Antibody Fv variants against a Lautropia acyl CoA binding protein

The target is acyl CoA binding protein from Lautropia: MTGGYVMSSLEDAFRKAQQDVHDLSVPPGRIMQLRLYALFMQATSGNASGARPGFSDFEARSRWDAWQALSGLAREDAMSEYIAEAGRLKYRQLLGAV

The starting Fv, numbered sequentially along each of its heavy and light chains: VH: QVQLVESGGGVVRPGRSLRLSCAASGFNFFATSMNWVRQAPGKGLEWVAYISFDGINKYYRDSVKGRFTISRDDSKNTLYLQMNSLRTEDTAVYYCAREFFYFGLHSPREKYMDVWGLGTTVTVSS VL: DIVMTQSPLSLSVTPGEPASISCRSSQSVVDSYQNNYLDWYLQKPGHSPQLLIYLASNRFSGVPDRFSGSGSGTEYTLKISRVEAEDVGVYYCMQSLEVPYTFGQGTKLEIK

In silico complex, binder last:
């Protein structure tokens, strides 16, 4: 159990967090976007696999590198971290912090 | 205000190219999958192409495959449709639409296209 | 490709009266989790489409409760319990189970 959630409650919170991240009216900066992507991929697909994207595809390479850096993080822990980040970002938006 | 604004439409002859743009604001484009949907004059809606939020998955309707390329530039919050070898049957208003897709491990998958742009008109005529 | 067939294609309704639009798919639009990937859109005159119903029966945020969706498998229905003047336009069903996403032909709703 992470953050007081049971498994079904954790997935419900993860669903809500995905919706909240999708609907952020002021998107976070690039570092946080890559962290959210990596946490999402670790939670839903596990450790990064396949070939690292080629040198000329900087965007794909950055996403893969962020994901690969989370290798070994348990799926439920990645979900919990994603939920926490989404909550902090939503709170910042409500307060007008950018 | 969640907003999608298309541009790049125009009048061109068959065989020419156009590049459509879709500028996104008021939501997290980086986390959002996107579609192009078109509507010929006086006709119904027709899905054209899809790109996933991470740009890895791209799908096209058969009639545009090999001629159209969907792409995204997350640093500019912009979706593109490169349209090559245009035909008269490509004449339409082109809409971009954002798509939420929930991927759960135990929950039902959910998806919907909730915000649509205003459209940009493409006319292909000789 | 999954063919979506709407009926009727045109509907004229007195204000305050109900309306019903059906949508049939050439094959099931239900996934292994029992989600019905059938959405309803309204395109008002001169406007872009707007989402009304997703996953067959879920009203999208801000859509009046006089709109309801039902059905499963290959048969789906959109109902408007009391038609208002602002409901005029063309209604489309769409399946999103598999690419290519496909729309019905549209149902034009007019006020009598």

All structures and binding effects here come from computation, and none has been measured.

Trial 1. Heavy F30W enlarges a CDR-H1 phenylalanine that rests against target Q33 and R63. The variant is predicted to bind far worse than the starting design, which remains the incumbent. No reliable binding pose emerges, so there are no new contacts to read. Since tryptophan is still aromatic, the trouble may be its larger size or different shape.

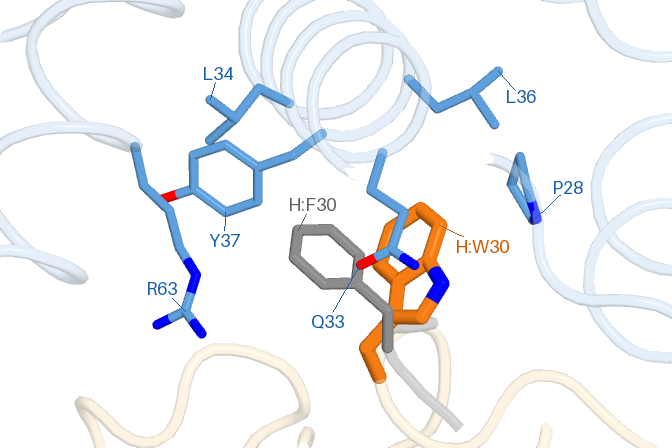
Heavy F30W near target Q33, L34, Y37 and R63, with the old side chain gray, the new one orange and target residues blue. Each close-up shows one of several predicted models, with close polar atoms joined by dashes; some don't hold up in repeat predictions, and the text doesn't count them.

Trial 2. Heavy F30N+S107G puts a small amide in place of the ring against target Q33 and R63, and removes a CDR-H3 hydroxyl that hydrogen bonds to target E11. This pair is predicted to bind much worse and is dropped. Its placement on the target is uncertain. Lost packing, a lost hydrogen bond or a floppier loop could each contribute.

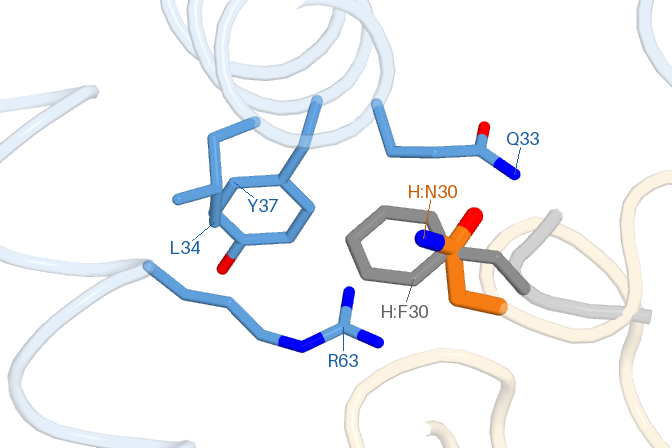
Heavy F30N overlaid on the earlier pose, beside target Q33, L34, Y37 and R63.

Trial 3. Heavy F30H+E110W changes the same phenylalanine, along with the CDR-H3 glutamate that forms a salt bridge with target R15. The incumbent stays, as the variant is predicted to bind far worse. The complex cannot be modelled with confidence. Histidine is smaller and more polar than phenylalanine, and tryptophan has no charge to pair with the arginine, so either mutation could be responsible.

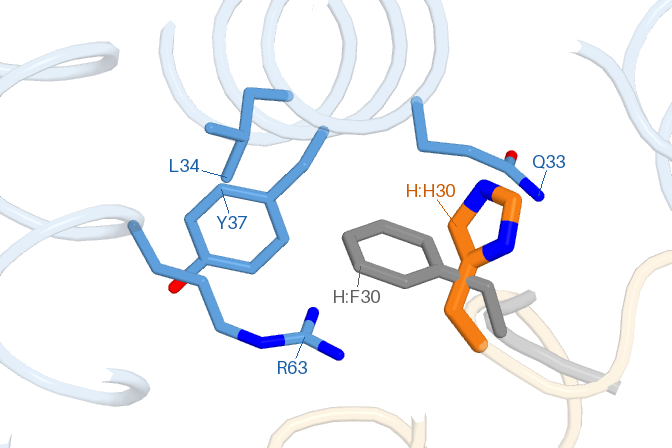
Heavy F30H overlaid on the earlier pose, with target Q33, L34, Y37 and R63.

Trial 4. Heavy H106I replaces a CDR-H3 histidine that lies against target M7 and E11 and hydrogen bonds to E11 through both backbone and side chain. With isoleucine, the Fv is predicted to bind much worse, and the mutation is set aside. There is no dependable pose to inspect, but a branched hydrocarbon plausibly makes a poor neighbour for a carboxylate that had a polar partner.

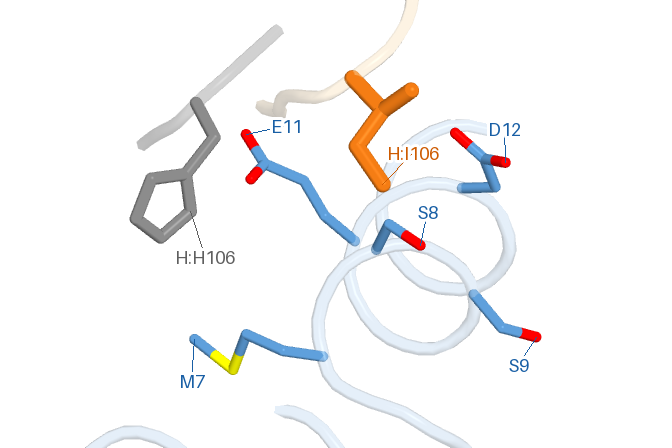
Heavy H106I overlaid on the earlier pose, near target M7, E11 and D12.

Trial 5. Heavy L105R+S107Y alters the residues on either side of that histidine. Both hydrogen bond to target E11 through their backbones, the serine also uses its hydroxyl, and the leucine touches target R75 and M79. The combination is predicted to bind far worse and is not kept. No clear binding mode appears. The new arginine might be repelled by target R75, or the tyrosine might crowd the loop.

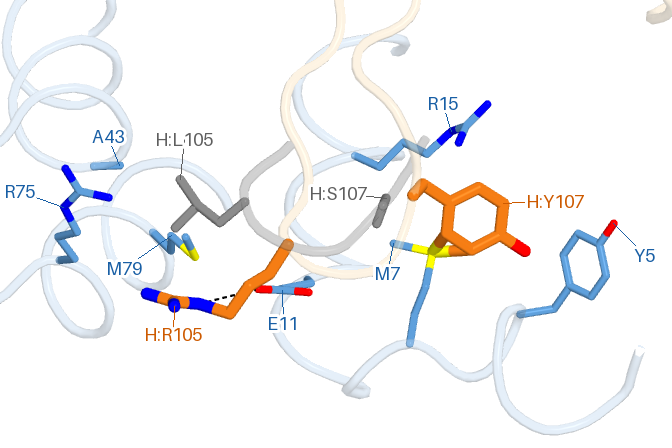
Heavy L105R+S107Y with target M7, E11, R75 and M79.

Trial 6. Heavy N28P changes a CDR-H1 asparagine whose side chain lies against target H22 and hydrogen bonds to target Q33 and the V21 backbone. Its own backbone pairs with those of target H22 and L24. The proline variant is predicted to bind far worse, so asparagine stays. Although the pose is unresolved, proline lacks both a backbone NH and a side-chain amide, which would probably dismantle much of this network.

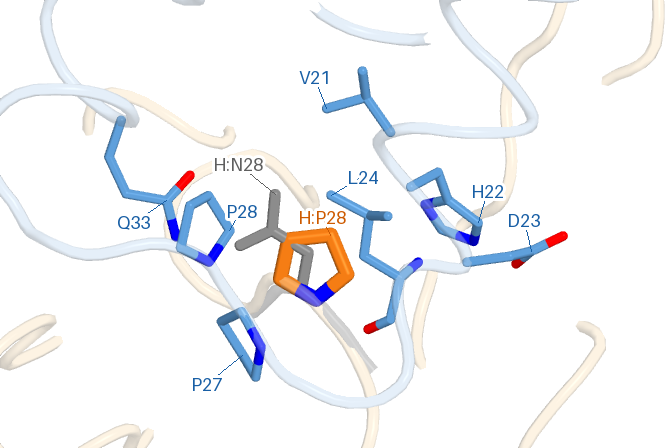
Heavy N28P overlaid on the earlier pose, among target V21, H22, L24 and Q33.

Trial 7. Heavy T32S removes a methyl group from a CDR-H1 threonine that both touches and hydrogen bonds to target H22. This variant is predicted to bind better and becomes the incumbent. Serine keeps the hydrogen bond and gives up the packing. The contacts alone do not explain the gain, though a smaller residue may let the histidine settle more comfortably.

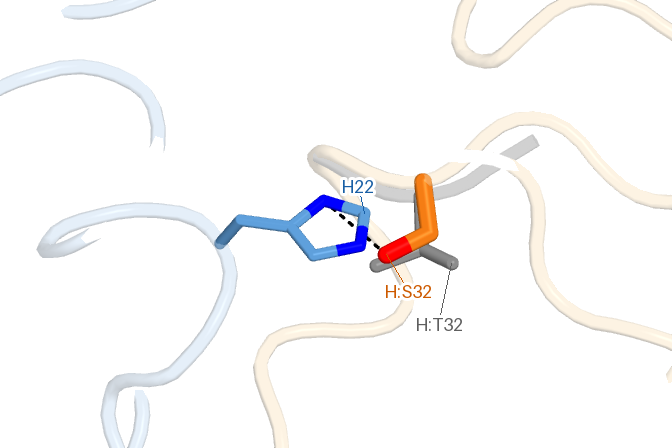
Heavy T32S beside target H22.

Trial 8. Heavy F100M exchanges a CDR-H3 ring lying against target Q19 and H22 for a flexible side chain. Compared with the new incumbent, it is predicted to bind much worse and is discarded. The model gives no trustworthy arrangement for it. Methionine is also hydrophobic, which suggests that the flat, rigid face of phenylalanine matters on this stretch of helix.

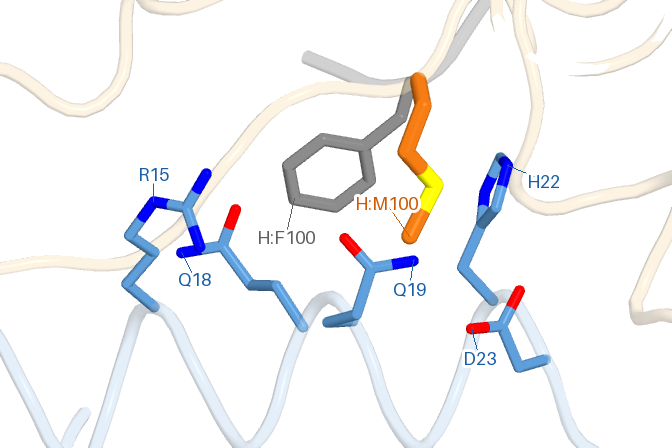
Heavy F100M overlaid on the earlier pose, near target Q18, Q19 and H22.

Trial 9. Heavy N28G removes the side chain that hydrogen bonds to target V21 and Q33 and, in this incumbent, touches both H22 and P27. The glycine variant is predicted to bind worse and is not carried forward. The backbone hydrogen bonds to target H22 and L24 survive, while heavy F30 moves from target R63 toward V21, P27 and P28. Keeping the backbone pairing may be why glycine costs less than proline did, but the amide seems to help hold the loop in place.

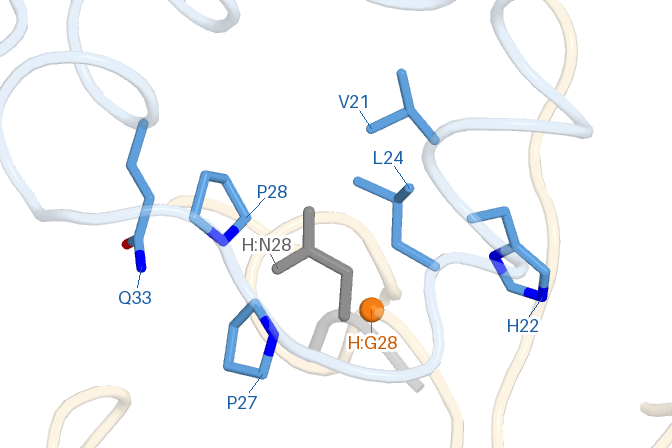
Heavy N28G with target V21, H22, L24, P27 and Q33.

Trial 10. Heavy F30I puts a branched aliphatic residue where the ring meets target Q33 and R63. The result is predicted to bind far worse, leaving the incumbent in place. No convincing pose is found. Taken with tryptophan, and less directly with the pairs containing asparagine and histidine, this suggests a site suited to phenylalanine's particular size and shape.

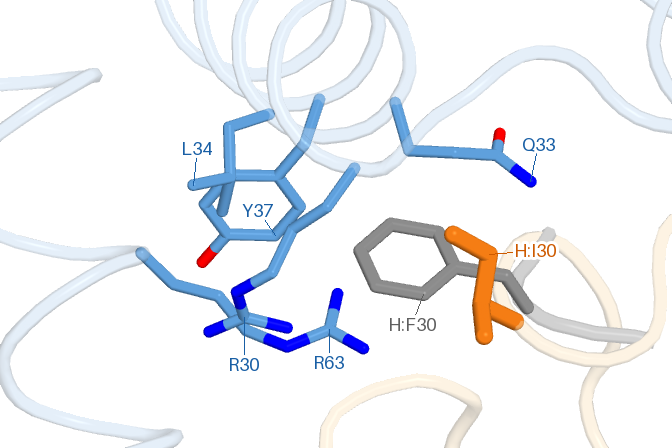
Heavy F30I overlaid on the earlier pose, beside target Q33, L34, Y37 and R63.

Trial 11. Heavy A31F adds a ring to a CDR-H1 alanine that only grazes target V21 and H22. The Fv is now predicted to bind far better, and the mutation joins heavy T32S in the incumbent. The phenylalanine nestles against target V21, L36 and Y37. Covering this hydrophobic patch probably outweighs the contacts lost elsewhere, between heavy F101 and target F40 and between heavy L105 and target R75.

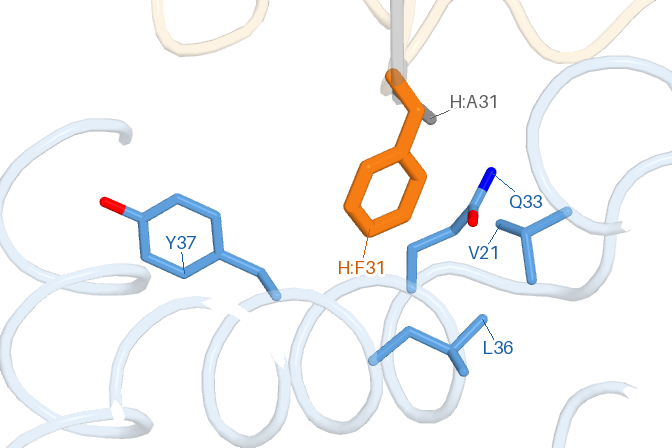
Heavy A31F among target V21, Q33, L36 and Y37.

Trial 12. Heavy F27W+L105R changes a CDR-H1 phenylalanine that brushes target H22, L24, S25 and P27, plus the leucine that touches target M79 and hydrogen bonds to E11 through its backbone. Together they are predicted to bind worse, and neither is kept. The tryptophan settles against target H22, while the arginine scarcely reaches E11. Heavy Y102 gains a hydrogen bond to target R15, but heavy R98 loses its hydrogen bond to target H22 and its salt bridge to D23. Disturbance at either site could explain the decline.

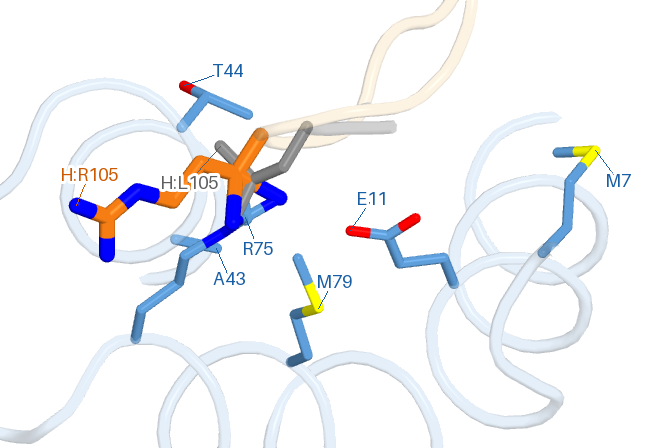
Heavy L105R near target E11, T44, R75 and M79.

Trial 13. Heavy D54W replaces a CDR-H2 aspartate that sits against target Y37 and R63. It is predicted to bind much worse, so the aspartate remains. Tryptophan reaches target Y37, F40, M41 and R63 and makes a backbone hydrogen bond to R63. However, heavy F30 loses its packing with that arginine, heavy D74 loses its salt bridge to it, and heavy F53 comes off target Y37. The large ring apparently wins its contacts by displacing more useful ones.

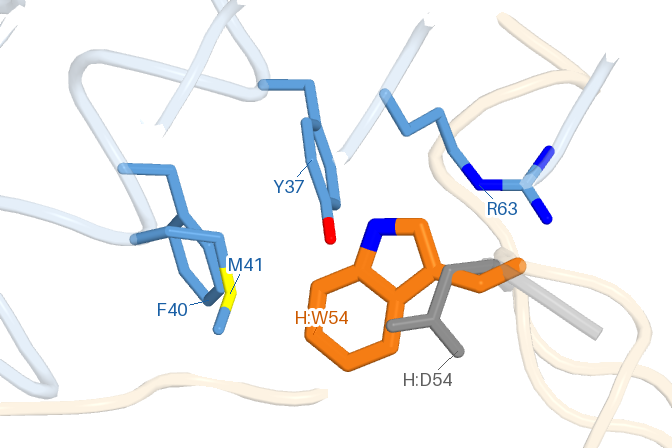
Heavy D54W with target Y37, F40, M41 and R63.

Trial 14. Heavy N28T substitutes a hydroxyl-bearing residue for the asparagine that hydrogen bonds to target Q33 and the backbones of V21, H22 and L24. The variant is predicted to bind far worse and is dropped. Its binding geometry is uncertain. Threonine cannot reproduce the amide's reach, and branching next to the backbone may also disturb the pairing that glycine preserves.

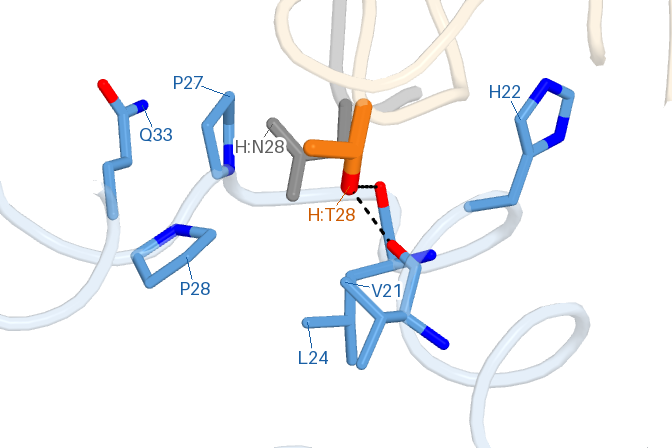
Heavy N28T beside target V21, H22, L24 and Q33.

Trial 15. Heavy F31R puts a charged side chain in place of the ring contacting target V21, L36 and Y37. With arginine there, the design is predicted to bind far worse, and the incumbent holds. No reliable complex is obtained. The likely cost is losing the ring's packing while bringing a charge into a largely nonpolar site.

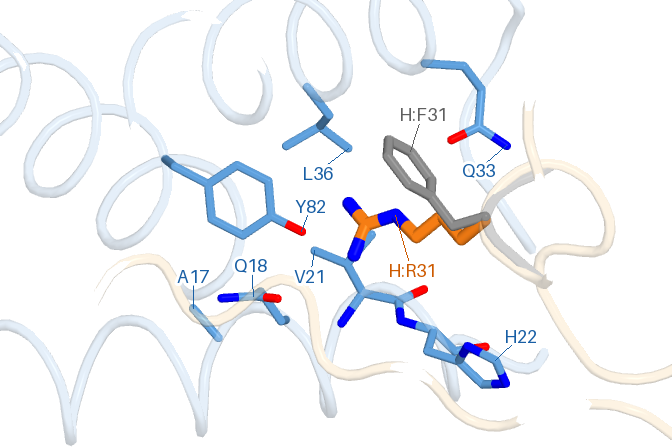
Heavy F31R overlaid on the earlier pose, near target V21, Q33, L36 and Y82.

Trial 16. Heavy F31W offers a larger aromatic to the same patch of target V21, L36 and Y37. It is predicted to bind worse than phenylalanine, which stays. Tryptophan keeps those contacts, adds target F40 and Y82, and hydrogen bonds to Q33. Elsewhere, heavy L105 regains target R75, while heavy S107 loses a hydrogen bond to target E11. These changes do not clearly explain the result, though the larger ring may fit only with some strain.

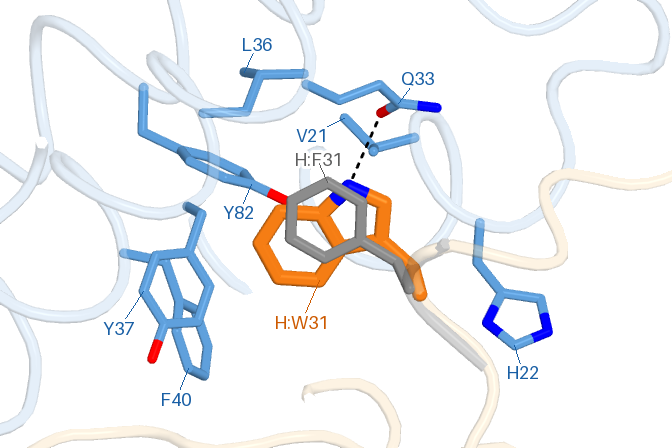
Heavy F31W among target V21, Q33, L36, Y37, F40 and Y82.

Trial 17. Heavy F101E+P108Y changes two CDR-H3 residues, a phenylalanine that only skims target Q18 and a proline with no consistent target contact. The pair is predicted to bind better and becomes the incumbent. The glutamate remains marginal at Q18, whereas the tyrosine lies against target Y5 and M7. Heavy Y102 also picks up target M7, heavy L105 leans on target E11, and heavy Y112 hydrogen bonds to target Q19. In exchange, heavy L105 and H106 lose their backbone hydrogen bonds to E11, and heavy F103 leaves target T44. Packing against the target's N-terminal segment is a plausible source of the gain, but neither mutation is tested alone.

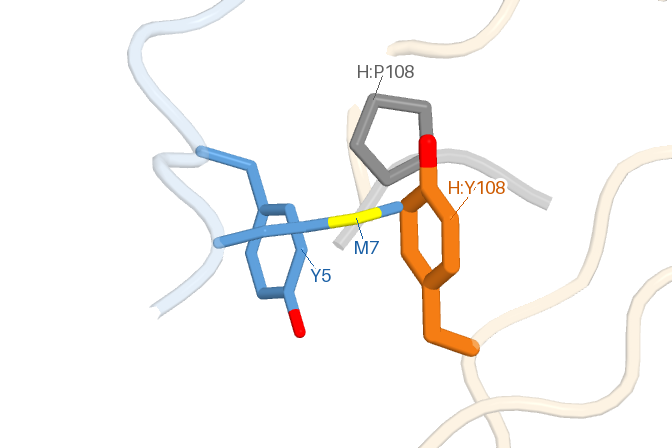
Heavy P108Y beside target Y5 and M7, with the old binder overlaid on the new pose.

The best design overall carries heavy T32S+A31F+F101E+P108Y. It is predicted to bind far better than the start, with a confidently modelled interface.

Its sequence is: VH: QVQLVESGGGVVRPGRSLRLSCAASGFNFFFSSMNWVRQAPGKGLEWVAYISFDGINKYYRDSVKGRFTISRDDSKNTLYLQMNSLRTEDTAVYYCAREFEYFGLHSYREKYMDVWGLGTTVTVSS VL: DIVMTQSPLSLSVTPGEPASISCRSSQSVVDSYQNNYLDWYLQKPGHSPQLLIYLASNRFSGVPDRFSGSGSGTEYTLKISRVEAEDVGVYYCMQSLEVPYTFGQGTKLEIK

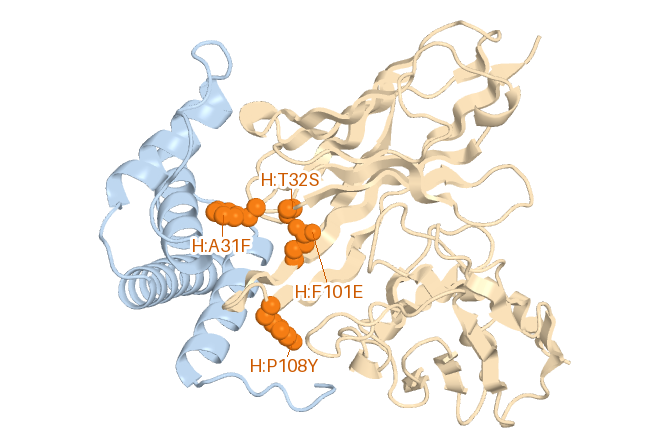
The whole final complex, with the target pale blue, the binder pale orange and the side chains that differ from the start shown as orange spheres.

For this target, the predictions favor an interface carried mostly by the heavy chain, with a closely fitted CDR-H1. Heavy 28 does best as asparagine, which supplies both backbone pairing and side-chain hydrogen bonds around target V21, H22, L24 and Q33. Phenylalanine is preferred at heavy 30, against target Q33 and R63, and at heavy 31, on the hydrophobic patch of target V21, L36 and Y37. At heavy 32, serine's small side chain suffices to hydrogen bond to target H22.

In CDR-H3, the predictions favor a ring at heavy 100 against target Q19 and H22, and histidine over isoleucine at heavy 106, at least in the starting design. They also favor heavy E101 and Y108 as a pair, with the tyrosine reaching target Y5 and M7. The final model has heavy F53 and F103 against target F40, and salt bridges from heavy D74, R98 and E110 to target R63, D23 and R15, respectively. These look worth preserving, although no trial isolates them.

The predictions argue against proline, threonine or glycine at heavy 28, isoleucine at heavy 30, arginine at heavy 31, methionine at heavy 100, and tryptophan at heavy 30, 31 or 54. Arginine at heavy 105 is also suspect, though it appears only in pairs. Added bulk is favored where it fills an unused hydrophobic site and leaves the neighbouring interactions largely intact.